Nanobody variants against the putative quinol monooxygenase YgiN

Our target was the putative quinol monooxygenase YgiN, from Pseudomonadota: MIHVVAIITTEAGKRAEVLEAFAKIVPLVHAESGCIEYQPVTDADGAGSNQTPLGPDTFIVAEKWASMDELKAHSASDHMAEYARTVKGLIAGRKVHILN

This was the starting nanobody, numbered sequentially rather than by an antibody scheme: EVQLVESGGGVVQPGRSLRLSCAASGFTSDNYVDHWVRQAPGKGLEWIGNIKKDGTTKYNPSLKSLVTISRDDSTNTLYLQMNSLRAEDTAIYYCARVEPDPAGPWKSNISWGKGTLVTVSS

In silico complex, binder last:
Amino acid sequence: MIHVVAIITTEAGKRAEVLEAFAKIVPLVHAESGCIEYQPVTDADGAGSNQTPLGPDTFIVAEKWASMDELKAHSASDHMAEYARTVKGLIAGRKVHILN
Amino acid sequence: EVQLVESGGGVVQPGRSLRLSCAASGFTSDNYVDHWVRQAPGKGLEWIGNIKKDGTTKYNPSLKSLVTISRDDSTNTLYLQMNSLRAEDTAIYYCARVEPDPAGPWKSNISWGKGTLVTVSS
Repeated sequence: MIHVVAIITTEAGKRAEVLEAFAKIVPLVHAESGCIEYQPVTDADGAGSNQTPLGPDTFIVAEKWASMDELKAHSASDHMAEYARTVKGLIAGRKVHILN
Repeated sequence: EVQLVESGGGVVQPGRSLRLSCAASGFTSDNYVDHWVRQAPGKGLEWIGNIKKDGTTKYNPSLKSLVTISRDDSTNTLYLQMNSLRAEDTAIYYCARVEPDPAGPWKSNISWGKGTLVTVSS
């Protein structure tokens, strides 16, 4: 079981546009071998003082993969490459934590 | 030529149930995964869930208790059952089929339907 936390920071005001492009590839990711969970998330309402906000220009992709090999195949997929081309210039930063 | 056609949309009162259909034709691969996705007015696409060839389903955790996906292989038809509909379920509902691309193991092809509108209004 491989857990991934991908922290994506967009250029200011561009998060909705990036999330729209990202949503179009989500079905393709869920059809991949080994994809257990793949969900873009943003700040929840109502969490109170326990929340450290991501802010309006950041989202996280919460992922679970059955194996490292399947995660590597995901990273090499054409739909991930197409997504990357679509959002080129809209991404200010990306931090990916691969955990188990 | 591949085609996906959604049907069953319309205006429905809150609290009611609705079943959407998606008829698939022209596909030659038997290795595929079918999906439902929706887009509410002014929002991005939201993945609802999928069903694999073996009948295994997976759902968006936010929607899991509200929806059921099924498929009738004899008619090549995908279904989305929605219960206890709310105004926020107003959306265009799309089906999609994901198949392996013969050009390589890293590739998948996705075919989209044109969508069917569901309006939940009192």

All the structures and binding effects here were computed, and only experiments could confirm them.

1. We begin with V98W and W106K, both in the nanobody's CDR3. Val98 rested against the target's Pro27, Leu28 and Ala31, while Trp106 grazed its Ala76, Ser77 and Asp78. In summary, the pair was a predicted setback, and the starting nanobody remained the working design. The variant could not be placed reliably on the target. Tryptophan may have been too bulky at position 98, but either mutation could have been responsible.

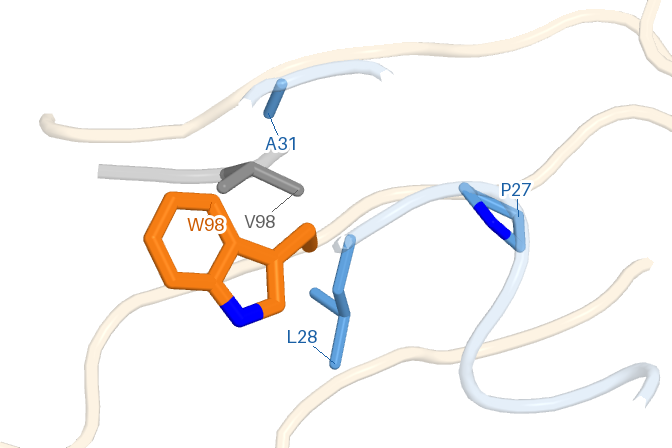
V98W beside the target's Pro27, Leu28 and Ala31, with the old side chain gray, the new one orange and target residues blue. Only one of the repeated predictions is pictured each time, with dashes for its possible hydrogen bonds; the description keeps to bonds found in a majority of the models.

2. Next came I110Q, also in CDR3, where isoleucine lay against the target's Pro27 and Leu28. It would seem that I110Q left predicted affinity lower. No dependable binding arrangement emerged. Those target side chains are nonpolar, so they probably offered a glutamine amide little in return for shedding its water.

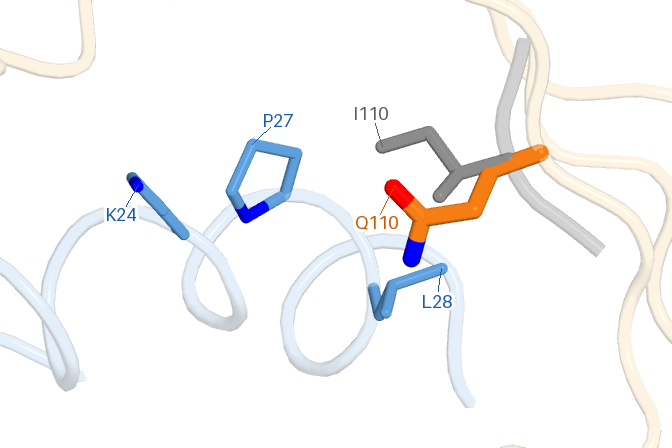
I110Q, laid onto the earlier design's pose, near the target's Lys24, Pro27 and Leu28.

3. K58Q took us to CDR2. Lys58 leaned on the target's His30 and hydrogen-bonded to it and to the backbone of Cys35. The thing to know about K58Q is that it weakened the modelled interaction. Its contacts were uncertain, but glutamine is shorter and uncharged, and may have been unable to bridge those partners.

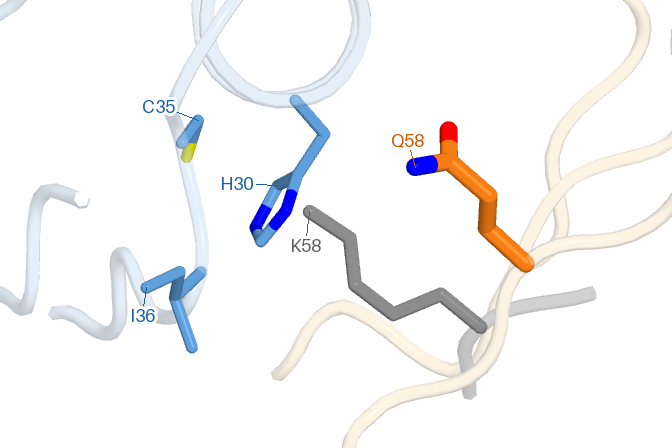
K58Q with the target's His30, Cys35 and Ile36.

4. K58N replaced the same lysine, the link to the target's His30 and Cys35, with asparagine. Against the working design, predicted binding was weaker. Again the complex was poorly defined. Asparagine is shorter still, which fits the idea that this position needed reach, positive charge or both.

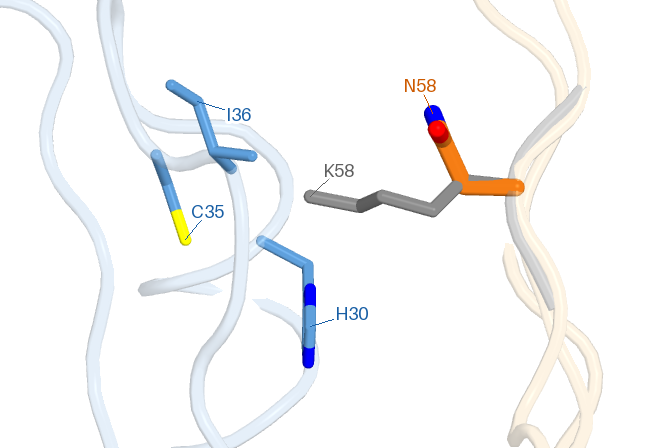
K58N, superimposed on the earlier design's pose, beside the target's His30, Cys35 and Ile36.

5. V98F changed only the valine that met the target's Pro27, Leu28 and Ala31. The computed verdict on V98F was a setback. There was no trustworthy placement to inspect. Phenylalanine is hydrophobic too, so the likely trouble was fitting a large ring against the target's helix.

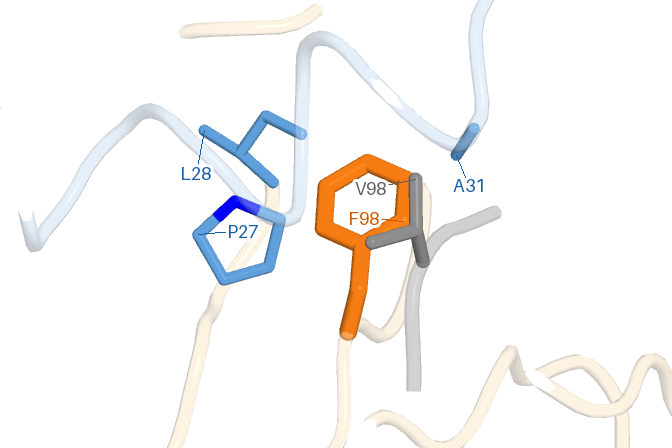
V98F with the target's Pro27, Leu28 and Ala31.

6. Now consider P100I, at a CDR3 proline with no consistent target contact. This mutation appeared to leave predicted affinity far higher, and it entered the working design. Ile100 itself only brushed the target's Ala31. Elsewhere, though, the nanobody's Asn50 gained a hydrogen bond to the backbone of target His30, and its Trp106 formed a backbone-to-backbone hydrogen bond with target Asp78. Proline restricts the backbone, so removing it may have let the loop settle more favorably.

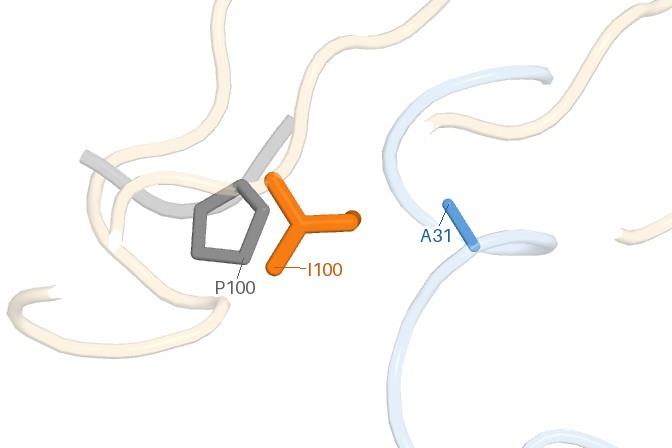
P100I next to the target's Ala31.

7. I100T and I110Y came together. Ile100 skimmed the target's Ala31, and Ile110 covered its Pro27 and Leu28. What matters about this pair is that it greatly weakened the modelled interaction. No convincing complex was found. A polar threonine could have unsettled the loop, or tyrosine could have crowded the helix, and this variant could not separate the two.

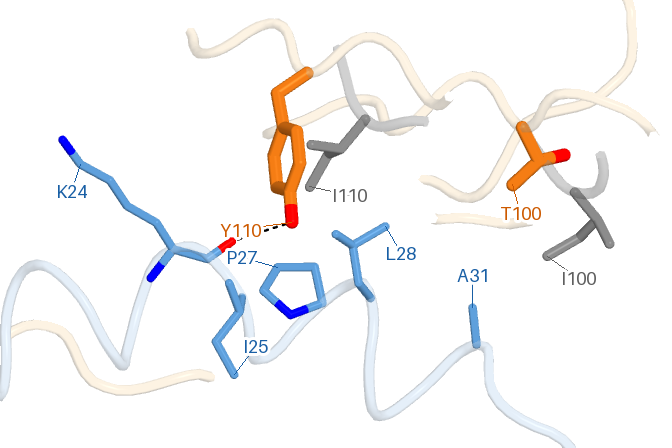
I110Y and I100T with the target's Lys24, Ile25, Pro27, Leu28 and Ala31.

8. K107Y replaced a CDR3 lysine that, in the working design, formed a salt bridge with the target's Asp78. Compared with that design, binding was predicted to be much weaker. Tyr107 hardly reached Asp78, and the neighboring backbone hydrogen bond from the nanobody's Trp106 disappeared too. The charge pair plausibly helped hold this stretch of loop against the target.

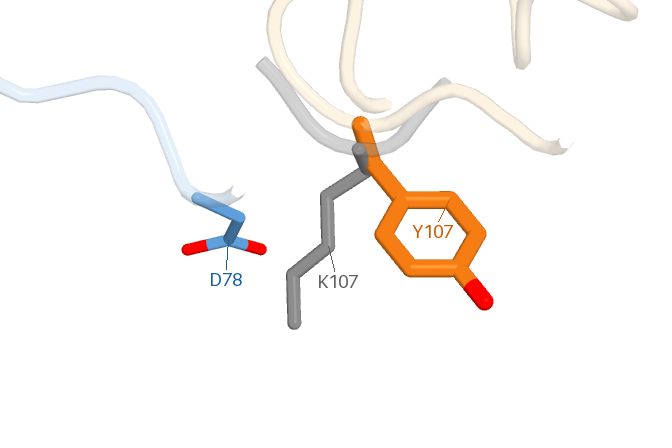
K107Y beside the target's Asp78.

9. With I110K we returned to the isoleucine lying over the target's Pro27 and Leu28. In short, I110K was a large predicted setback. The nanobody's position became uncertain, presumably because burying a charge against those nonpolar residues was costly.

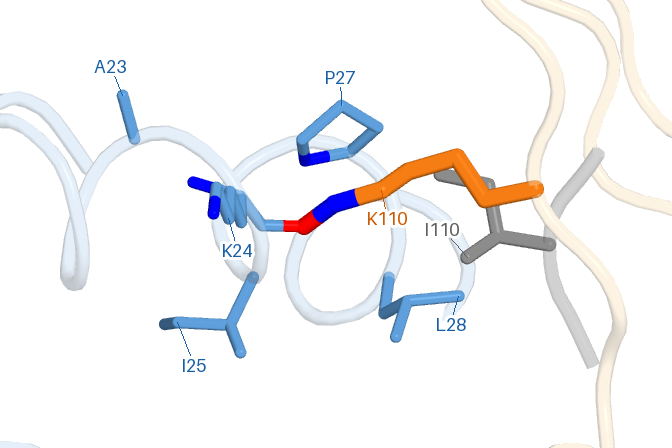
I110K with the target's Ala23, Lys24, Ile25, Pro27 and Leu28.

10. I110W put tryptophan at that same contact with the target's Pro27 and Leu28. It would seem that I110W left computed affinity far lower. This variant also lacked a reliable bound structure. As at the nanobody's position 98, being hydrophobic was apparently not enough, and size and shape probably mattered as well.

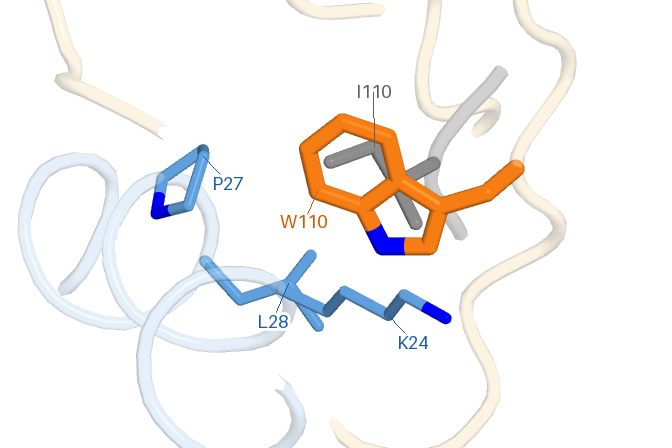
I110W near the target's Lys24, Pro27 and Leu28.

11. The next variant combined W106R and I110L. Trp106 lay against the target's Ser77 and shared a backbone hydrogen bond with its Asp78, while Ile110 met its Pro27 and Leu28. The point here is that the pair left the predicted interaction about as strong as before, and neither mutation was kept. Leu110 held on to target Leu28 alone, which Arg106 just grazed. The nanobody lost Trp47's contact with target Pro27 and Lys107's salt bridge, but its His35 now met target His30, and its Pro105 met target Ala31 and Glu32. Gains and losses may have balanced in a shifted interface.

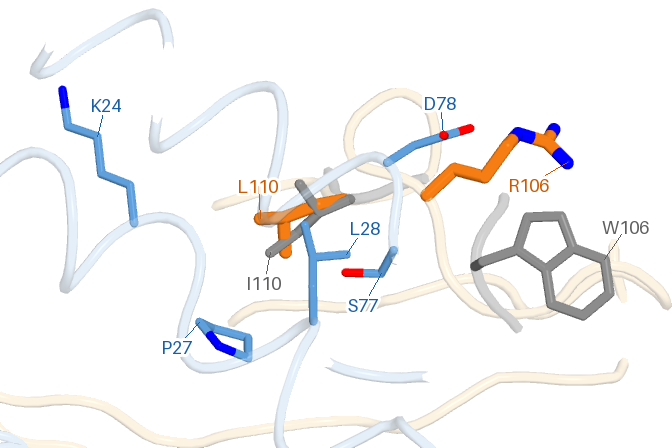
I110L and W106R with the target's Lys24, Pro27, Leu28, Ser77 and Asp78.

12. K58N then came up again, this time with Ile100 in place. Here Lys58 lay against the target's His30 and hydrogen-bonded to its side chain, as well as to the backbones of His30 and Cys35. Versus the working design, expected binding was far weaker. The bound arrangement was again doubtful, and a short, neutral amide probably could not sustain that network.

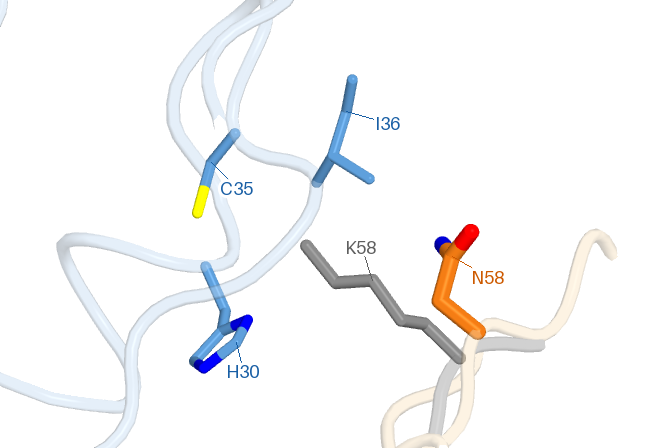
K58N beside the target's His30, Cys35 and Ile36.

13. V33Y, in CDR1, was paired with S108E, in CDR3. Val33 sat against the target's Ala31, and Ser108 lightly touched its Leu28. Taken together, they were a predicted setback. Tyr33 kept the Ala31 contact, while Glu108 pressed against Leu28 and hydrogen-bonded to target His79. However, the nanobody's Trp47 lost target Pro27, its Val98 lost Ala31, and its Trp106 lost the backbone bond to target Asp78. One or both larger side chains may have nudged the nanobody off its seat, costing more than the new contacts repaid.

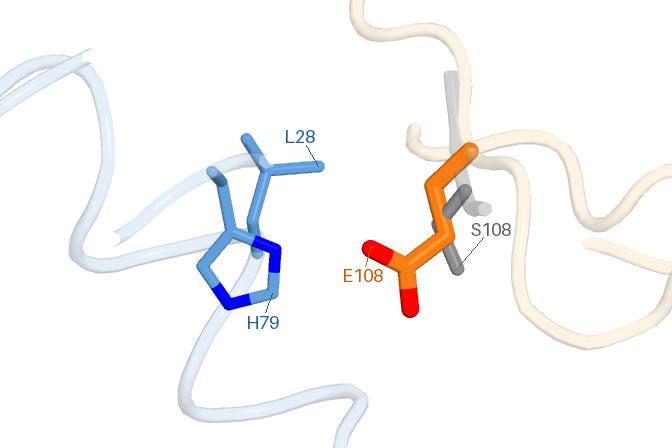
S108E with the target's Leu28 and His79.

14. K52R changed a CDR2 lysine that had no lasting contact with the target. It seemed that K52R left predicted affinity higher, and it joined P100I in the working design. Arg52 hydrogen-bonded to the backbones of the target's His30 and Ala31 and rested against Ala31. Arginine's longer reach and broad, hydrogen-donating tip probably suited the backbone carbonyls exposed at the end of this helix.

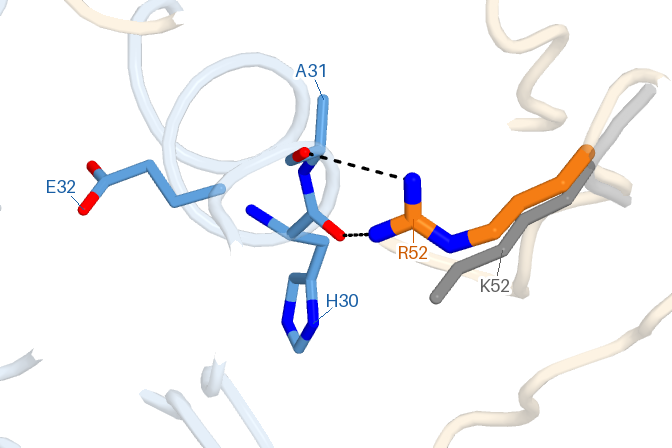
K52R near the target's His30, Ala31 and Glu32.

15. W106R returned, now alongside N109I. Trp106 still met the target's Ser77 and the backbone of its Asp78, and Asn109 grazed its Leu28. The thing to know about this pair is that it strengthened the modelled interaction, so both mutations were carried forward. Arg106 preserved tryptophan's contacts and added a hydrogen bond to the backbone of target Ala76, while Ile109 remained at the fringe of Leu28. The added bond may have helped, or isoleucine may have steadied the loop, so neither mutation can take the credit alone.

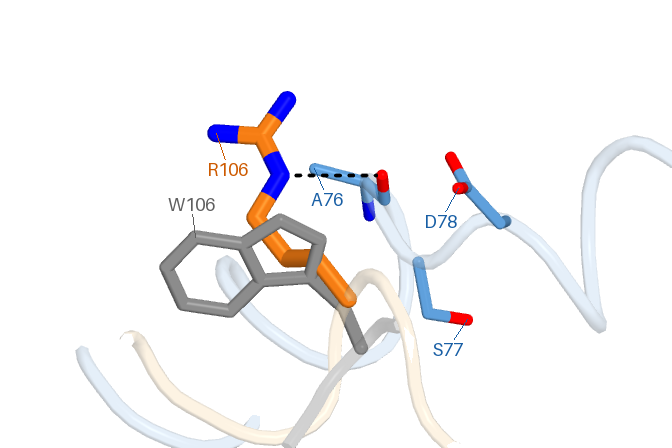
W106R with the target's Ala76, Ser77 and Asp78.

16. R106Y exchanged that arginine, with its contacts to the target's Ala76, Ser77 and Asp78, for tyrosine. Against the working design, predicted binding was about equivalent, and Arg106 stayed. Tyr106 kept the Ser77 contact and the backbone bond to Asp78 but lacked the bond to Ala76. That suggested the Ala76 bond was dispensable, and that several large side chains could serve here.

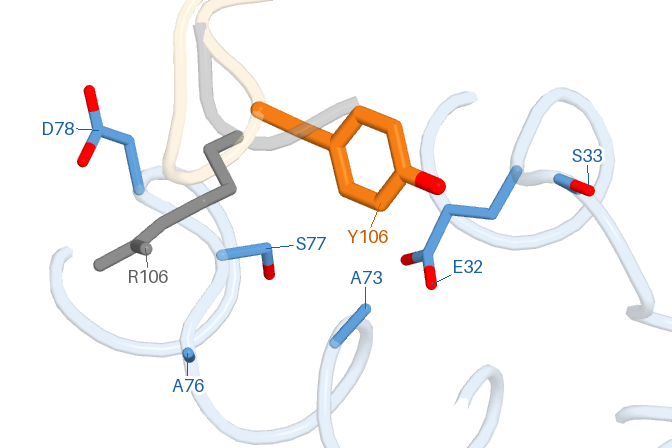
R106Y among target residues including Ala76, Ser77 and Asp78.

The best design overall carried K52R, P100I, W106R and N109I. It had a confidently modelled interface and was predicted to bind far better than the start.

Here is its sequence: EVQLVESGGGVVQPGRSLRLSCAASGFTSDNYVDHWVRQAPGKGLEWIGNIRKDGTTKYNPSLKSLVTISRDDSTNTLYLQMNSLRAEDTAIYYCARVEIDPAGPRKSIISWGKGTLVTVSS

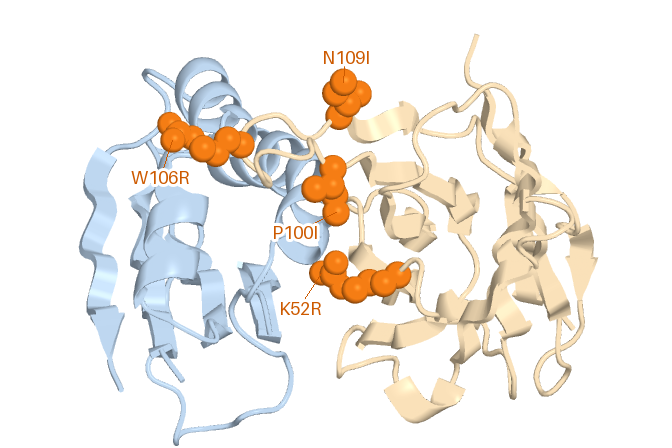
The whole final complex, with the target pale blue, the nanobody pale orange and the side chains that differ from the start as orange spheres.

So what does YgiN want from a binder? The predictions favored compact hydrophobic side chains against the target's Pro27, Leu28 and Ala31, supplied by the nanobody's Val33, Val98 and Ile110. Its His35, Leu45, Trp47 and Trp112 completed the contact along the target's helical stretch. Around target His30, the predictions favored long, positively charged hydrogen-bond donors at nanobody positions 52 and 58, able to reach the target's backbone alongside Asn50.

In CDR3, they favored isoleucine over proline at 100, lysine over tyrosine at 107, and a loop whose backbone met target Asp78 at position 106, where arginine and tyrosine fared alike. They argued against aromatic bulk at 98 or 110, polar or charged side chains at 110, shorter neutral amides at 58, and new contacts gained at the expense of the central packing.